Researcher: A phenylalanine on a helix stands out in this site, beside a strand edge flanked by lysines and arginines. The target is the ribonuclease P protein component of Mesoplasma florum.

Target sequence: MKNKKIIKKNFEFQEIISKQEFHRNSAFVIYYSKNDKGYFRYGISVGKKLGNAVTRNKIKRQIRMMIQDQIKILPEFSYDIVIIARNRMMQNSFDQNQKELNKLVVRFLK

Starting minibinder, 93 residues: NELEEEYEEIGRLLMRLFLRIFRQGKTLEEAQELVEAFYEKYGLEPVDVEFGPPGGSDDNRLMMYLIIMYAIFLEQAEDAIEEAAEAAESENQ

How do they meet?

Modeller: The structures are predictions, and every verdict on binding comes from scoring them, with nothing measured. The binder's first and third helices surround target F13. Binder D48, E50 and G52 pair backbone to backbone with target V46, I44 and Y42, while the two acids reach target R56, K60 and R64.

Researcher: Each variant changes the incumbent, the best binder so far. What does V49Y+E50Y+M64V do?

Modeller: It is predicted to be deleterious. Binder Y50 keeps the strand pairing but loses the salt bridge to target R64, and Y49 only grazes the target. The short valine gives up methionine's packing against target Y42, D80 and V82. Either loss could be responsible.

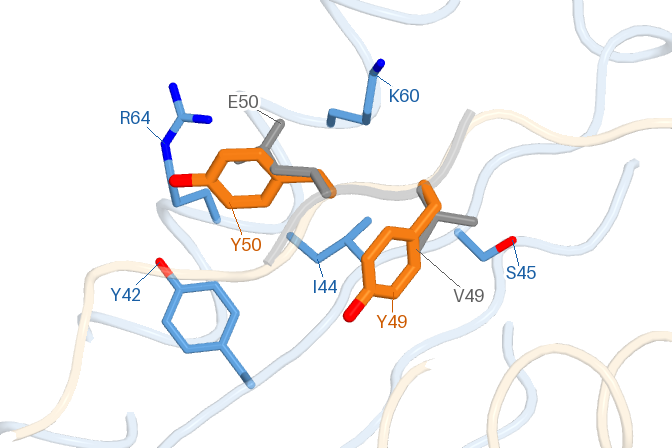
E50Y and V49Y near target I44, S45 and R64, with old side chains gray, new ones orange and target residues blue. Here and below, any dashes link polar atoms that lie close in one sampled model; some don't hold up in repeat predictions, and the text doesn't count them.

Researcher: And D59E+I72L?

Modeller: Predicted binding is weaker. The longer acid at binder position 59 leaves target R41 for K5 and K9, while leucine still meets target I84. Binder D58 now lies near target D80, so repulsion may contribute.

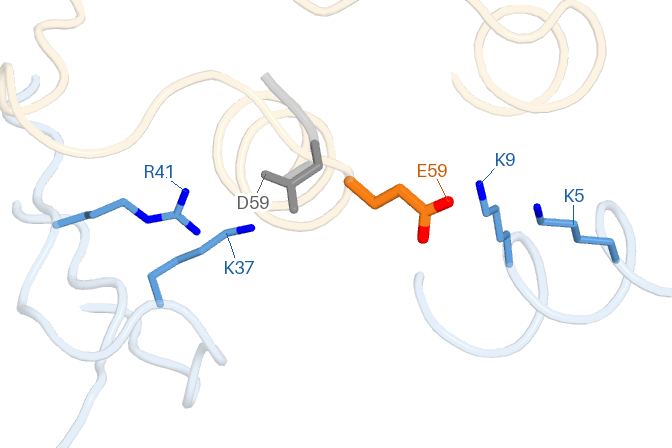
D59E among target K5, K9, K37 and R41.

Researcher: What about F18V+N60R+I68T?

Modeller: It is probably inferior by the score. Binder R60 forms a salt bridge with target D80 but brings positive charge close to target R41. Binder T68 sets a polar group against hydrophobic target V82 and I84. Both could be costly, whereas binder V18 still reaches target F13.

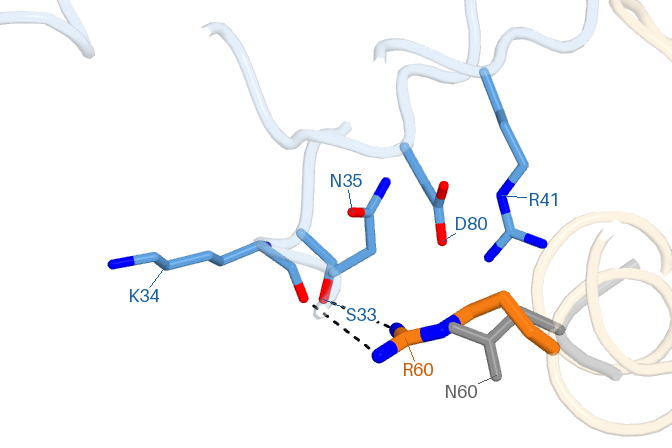
N60R with target S33, K34, R41 and D80.

Researcher: How does F18M+R23E fare?

Modeller: It is predicted to be beneficial and becomes the incumbent. Methionine preserves the contact with target F13, and binder E23 only brushes target K2, I6 and N10. The contacts explain little, though an acid may suit this lysine-rich region better than arginine does.

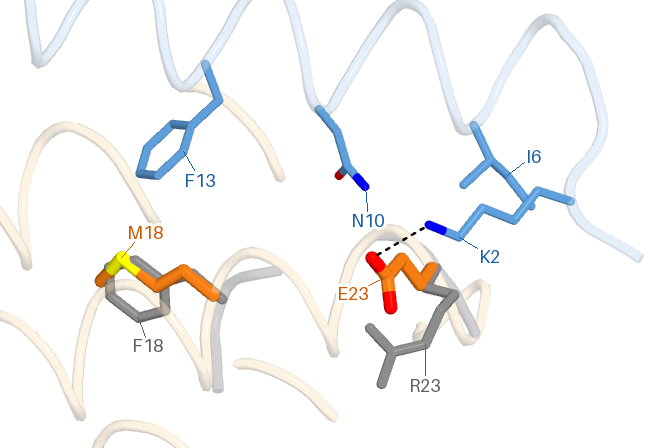
R23E and F18M beside target K2, I6, N10 and F13.

Researcher: With those swaps kept, what of G52I+M64F+I68Y?

Modeller: This variant is expected to be a weaker binder. Binder I52 adds packing against target Y42 and R64, F64 meets target R41, and Y68 hydrogen-bonds to the target backbone. However, binder D48 loses its salt bridge to target K60, and binder M15 leaves target I17. The added bulk may unsettle the wider fit.

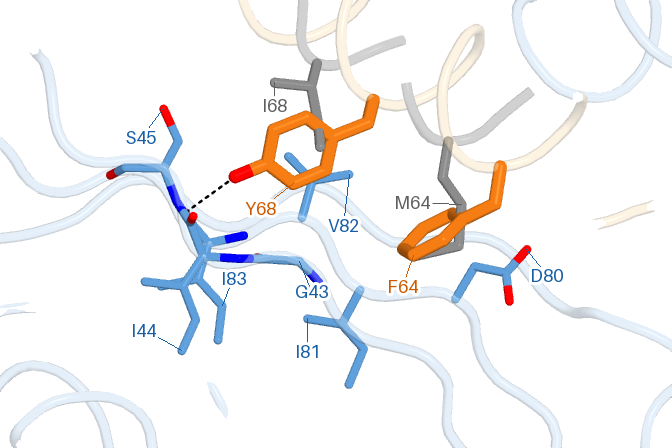
M64F and I68Y against target G43, I44, S45, D80 and V82.

Researcher: And F22L+M64I+I67M?

Modeller: It is predicted to be neutral, so the incumbent stays. Leucine covers target K9, N10 and F13 as phenylalanine does. Binder position 64 lets go of target Y42 and V82, but binder M67 picks up V82, perhaps compensating.

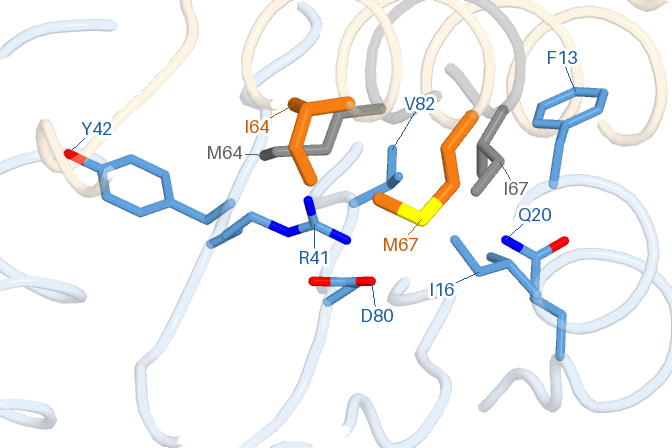
I67M and M64I with target F13, I16, R41, D80 and V82.

Researcher: What happens with E50Q+D59W?

Modeller: Predicted binding is far weaker. The binder cannot be placed reliably, so there are no new contacts to interpret. In the incumbent, E50 pairs with target R64 and D59 lies near target K5 and K9. Removing both acids plausibly spoils the charge match, though tryptophan's size could also matter.

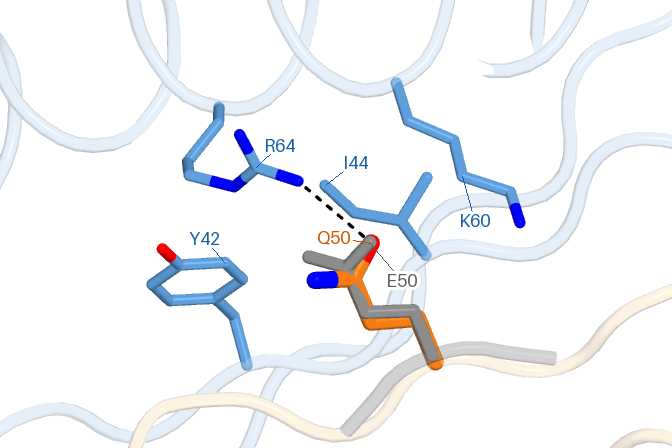
E50Q with target Y42, I44, K60 and R64.

Researcher: How about M64S+L66Y?

Modeller: It is far inferior by the score, and the binder shifts on the target. Serine hydrogen-bonds to target R41 and D80 but sacrifices methionine's packing across target Y42, D80 and V82. That lost nonpolar surface may be the cause, or the larger binder Y66, still against target F13, may push the helix aside.

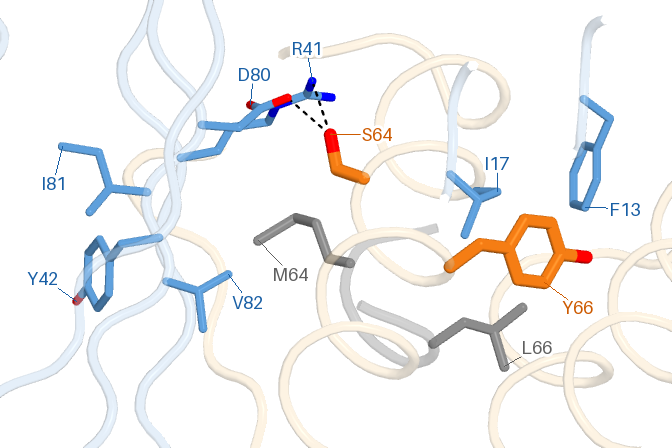
M64S and L66Y near target F13, R41, Y42, D80 and V82.

Researcher: What does F22L+L74R give?

Modeller: Predicted binding is far stronger, making this the incumbent. Binder L74 has no steady partner, whereas arginine hydrogen-bonds to target Q20 and the I17 backbone and lies against target Y31. Binder L22 retains contact with target F13. Since F22L also appears in a neutral variant, arginine's reach looks the likelier explanation, but neither swap is isolated.

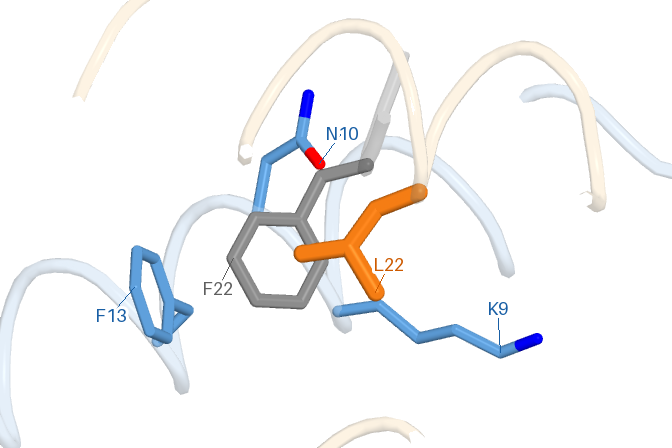
F22L beside target K9, N10 and F13.

Researcher: From there, F51I+N60D?

Modeller: The pair is predicted to be beneficial and is carried forward. Binder D60 keeps the hydrogen bond to target Y39 and turns the one with target R41 into a salt bridge. Binder position 51 hardly engages either way. Charge pairing is a reasonable inference, consistent with the probable setback for the variant containing N60R.

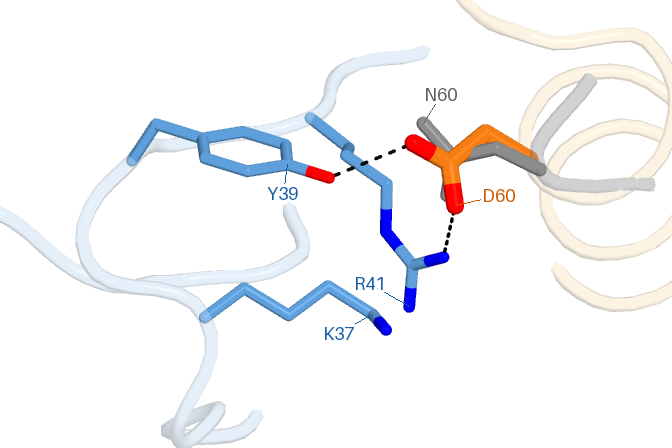
N60D with target K37, Y39 and R41.

Researcher: And V49M+D60W?

Modeller: It is expected to be a slightly weaker binder. Tryptophan rests against target Y39 and R41, which may partly repay the lost salt bridge and hydrogen bond. Binder M49, like the valine, only skims the target.

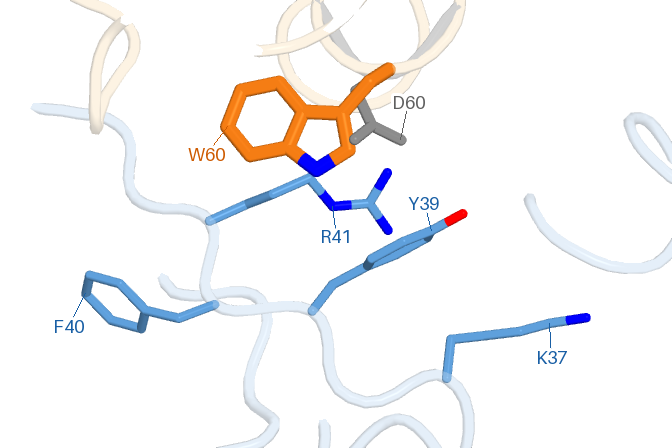
D60W with target K37, Y39, F40 and R41.

Researcher: What about L22T+V47I+D48Y?

Modeller: This variant is predicted to be deleterious. Binder Y48 loses both the backbone bond to target V46 and the salt bridge to target R56, and binder I47 sits more loosely at target G47. This end of the strand pairing seems to fray. Binder T22 also trades packing against target N10 and F13 for a hydrogen bond to N10.

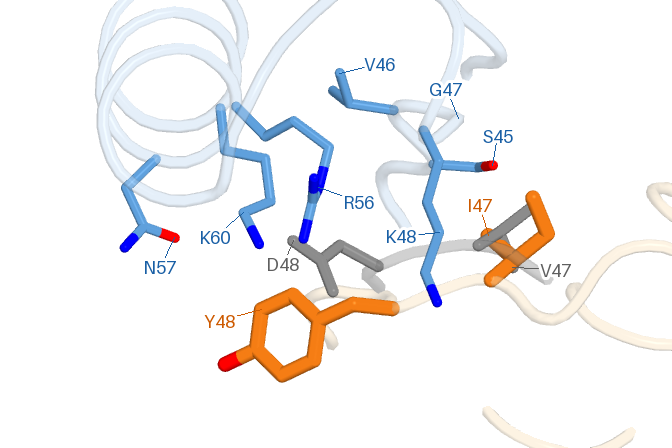
D48Y and V47I along target V46, G47, R56 and K60.

Researcher: How does G56L+I72V+E75Y compare?

Modeller: It is superior by the score and becomes the incumbent. Leucine gives the binder loop contacts with target Y39 and R41 that glycine lacks, and binder position 72 moves from target S45 to I84. Binder Y75 forfeits the salt bridge to target R24, but keeps the packing against target V29, Y31 and I84 and hydrogen-bonds to target R86. Better nonpolar coverage may explain the gain.

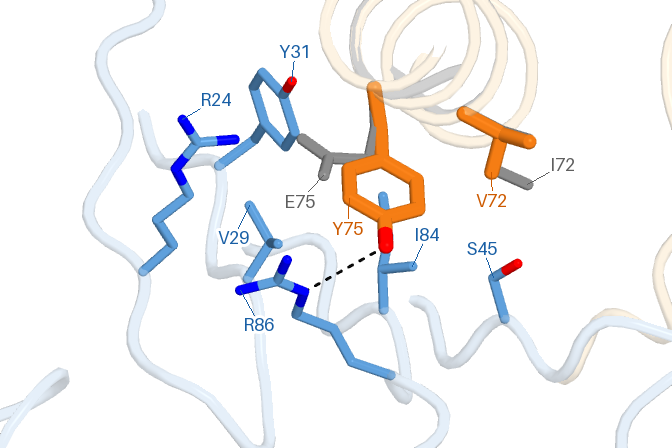
E75Y and I72V among target R24, V29, Y31, I84 and R86.

Researcher: And D59S+I67M+R74Q?

Modeller: Predicted binding is about the same, and the incumbent stays. Serine drops the salt bridges to target K5 and K9, glutamine drops the hydrogen bond to target Q20, and methionine adds contact with target D80. New salt bridges, from binder D60 to target K37 and binder E78 to target R24, may offset the losses.

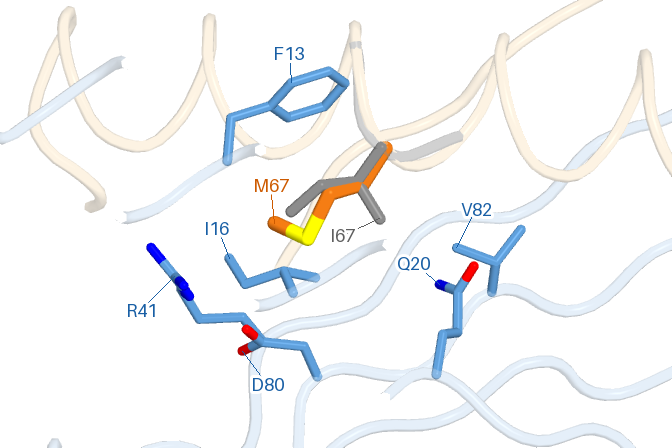
I67M near target F13, I16, D80 and V82.

Researcher: What of R16E+L19T+I51L?

Modeller: It is predicted to be neutral and is not kept. Binder position 16 has no lasting target contact, and position 51 remains marginal. Threonine loosens leucine's contact with target N10 and Q14, suggesting some tolerance there.

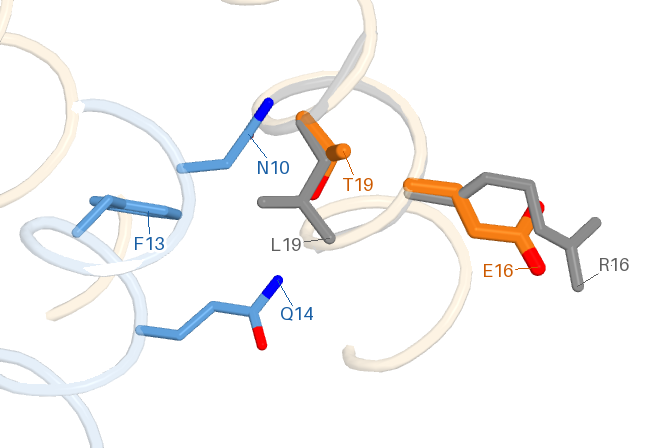
L19T and R16E with target N10, F13 and Q14.

Researcher: And R74L+E78S?

Modeller: It is about level by the score, leaving the incumbent in place. Leucine loses the hydrogen bond to target Q20 but still lies against target Y31, and binder position 78 only grazes target R24 either way. Arginine's hydrogen bond thus seems dispensable in this background, which cautions against crediting it alone for the gain with F22L+L74R.

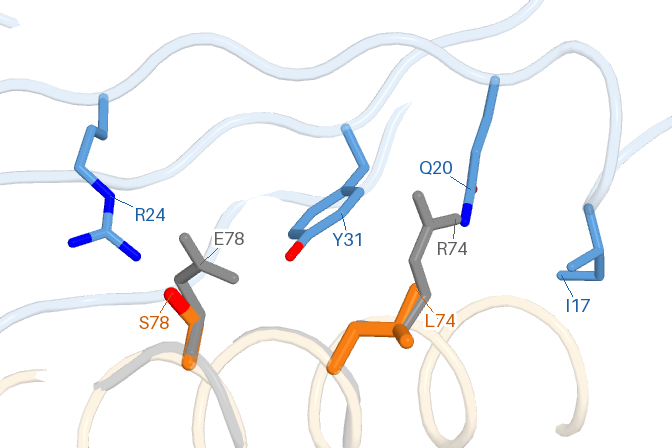
R74L and E78S beside target I17, Q20, R24 and Y31.

Researcher: Which design is best overall?

Modeller: The one carrying F18M+F22L+R23E+F51I+G56L+N60D+I72V+L74R+E75Y. It is expected to be a far stronger binder than the start, and its interface is modelled with confidence.

Its sequence: NELEEEYEEIGRLLMRLMLRILEQGKTLEEAQELVEAFYEKYGLEPVDVEIGPPGLSDDDRLMMYLIIMYAVFRYQAEDAIEEAAEAAESENQ

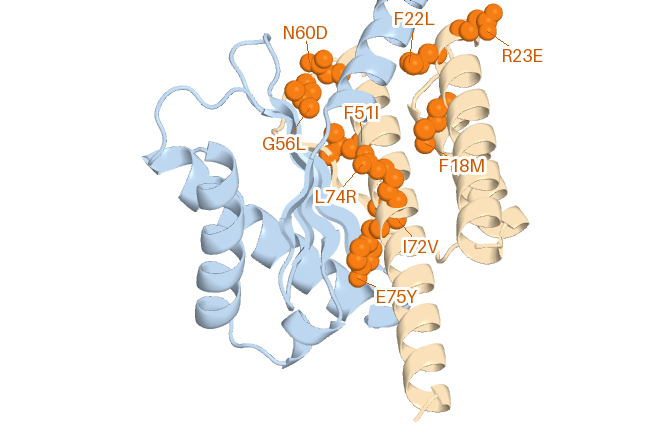
The whole final complex, with the target pale blue, the binder pale orange and side chains that differ from the start as orange spheres.

Researcher: So what does this target want from a binder?

Modeller: The swaps come in groups, so rules for single positions are inferences. The predictions favor a binder strand paired with target Y42, I44 and V46, with acids at binder positions 48 and 50 facing target R56, K60 and R64. They also favor an aspartate at 60 and a leucine at 56 beside target Y39 and R41.

Around target F13, they favor nonpolar side chains such as binder M15, M18, L22, M63, L66 and I67. Over the target sheet, the preferred binder residues are methionine or perhaps isoleucine at 64, isoleucine at 68, valine at 72 and tyrosine at 75. Binder position 74 can meet target Y31 with arginine, glutamine or leucine.

The predictions disfavor variants that remove the binder's strand acids, shrink position 64 to valine or serine, or crowd 64 and 68 with aromatic rings, and probably those that put a positive charge beside target R41. Extra hydrogen bonds are a poor guide here when they come at the expense of packing or charge pairing.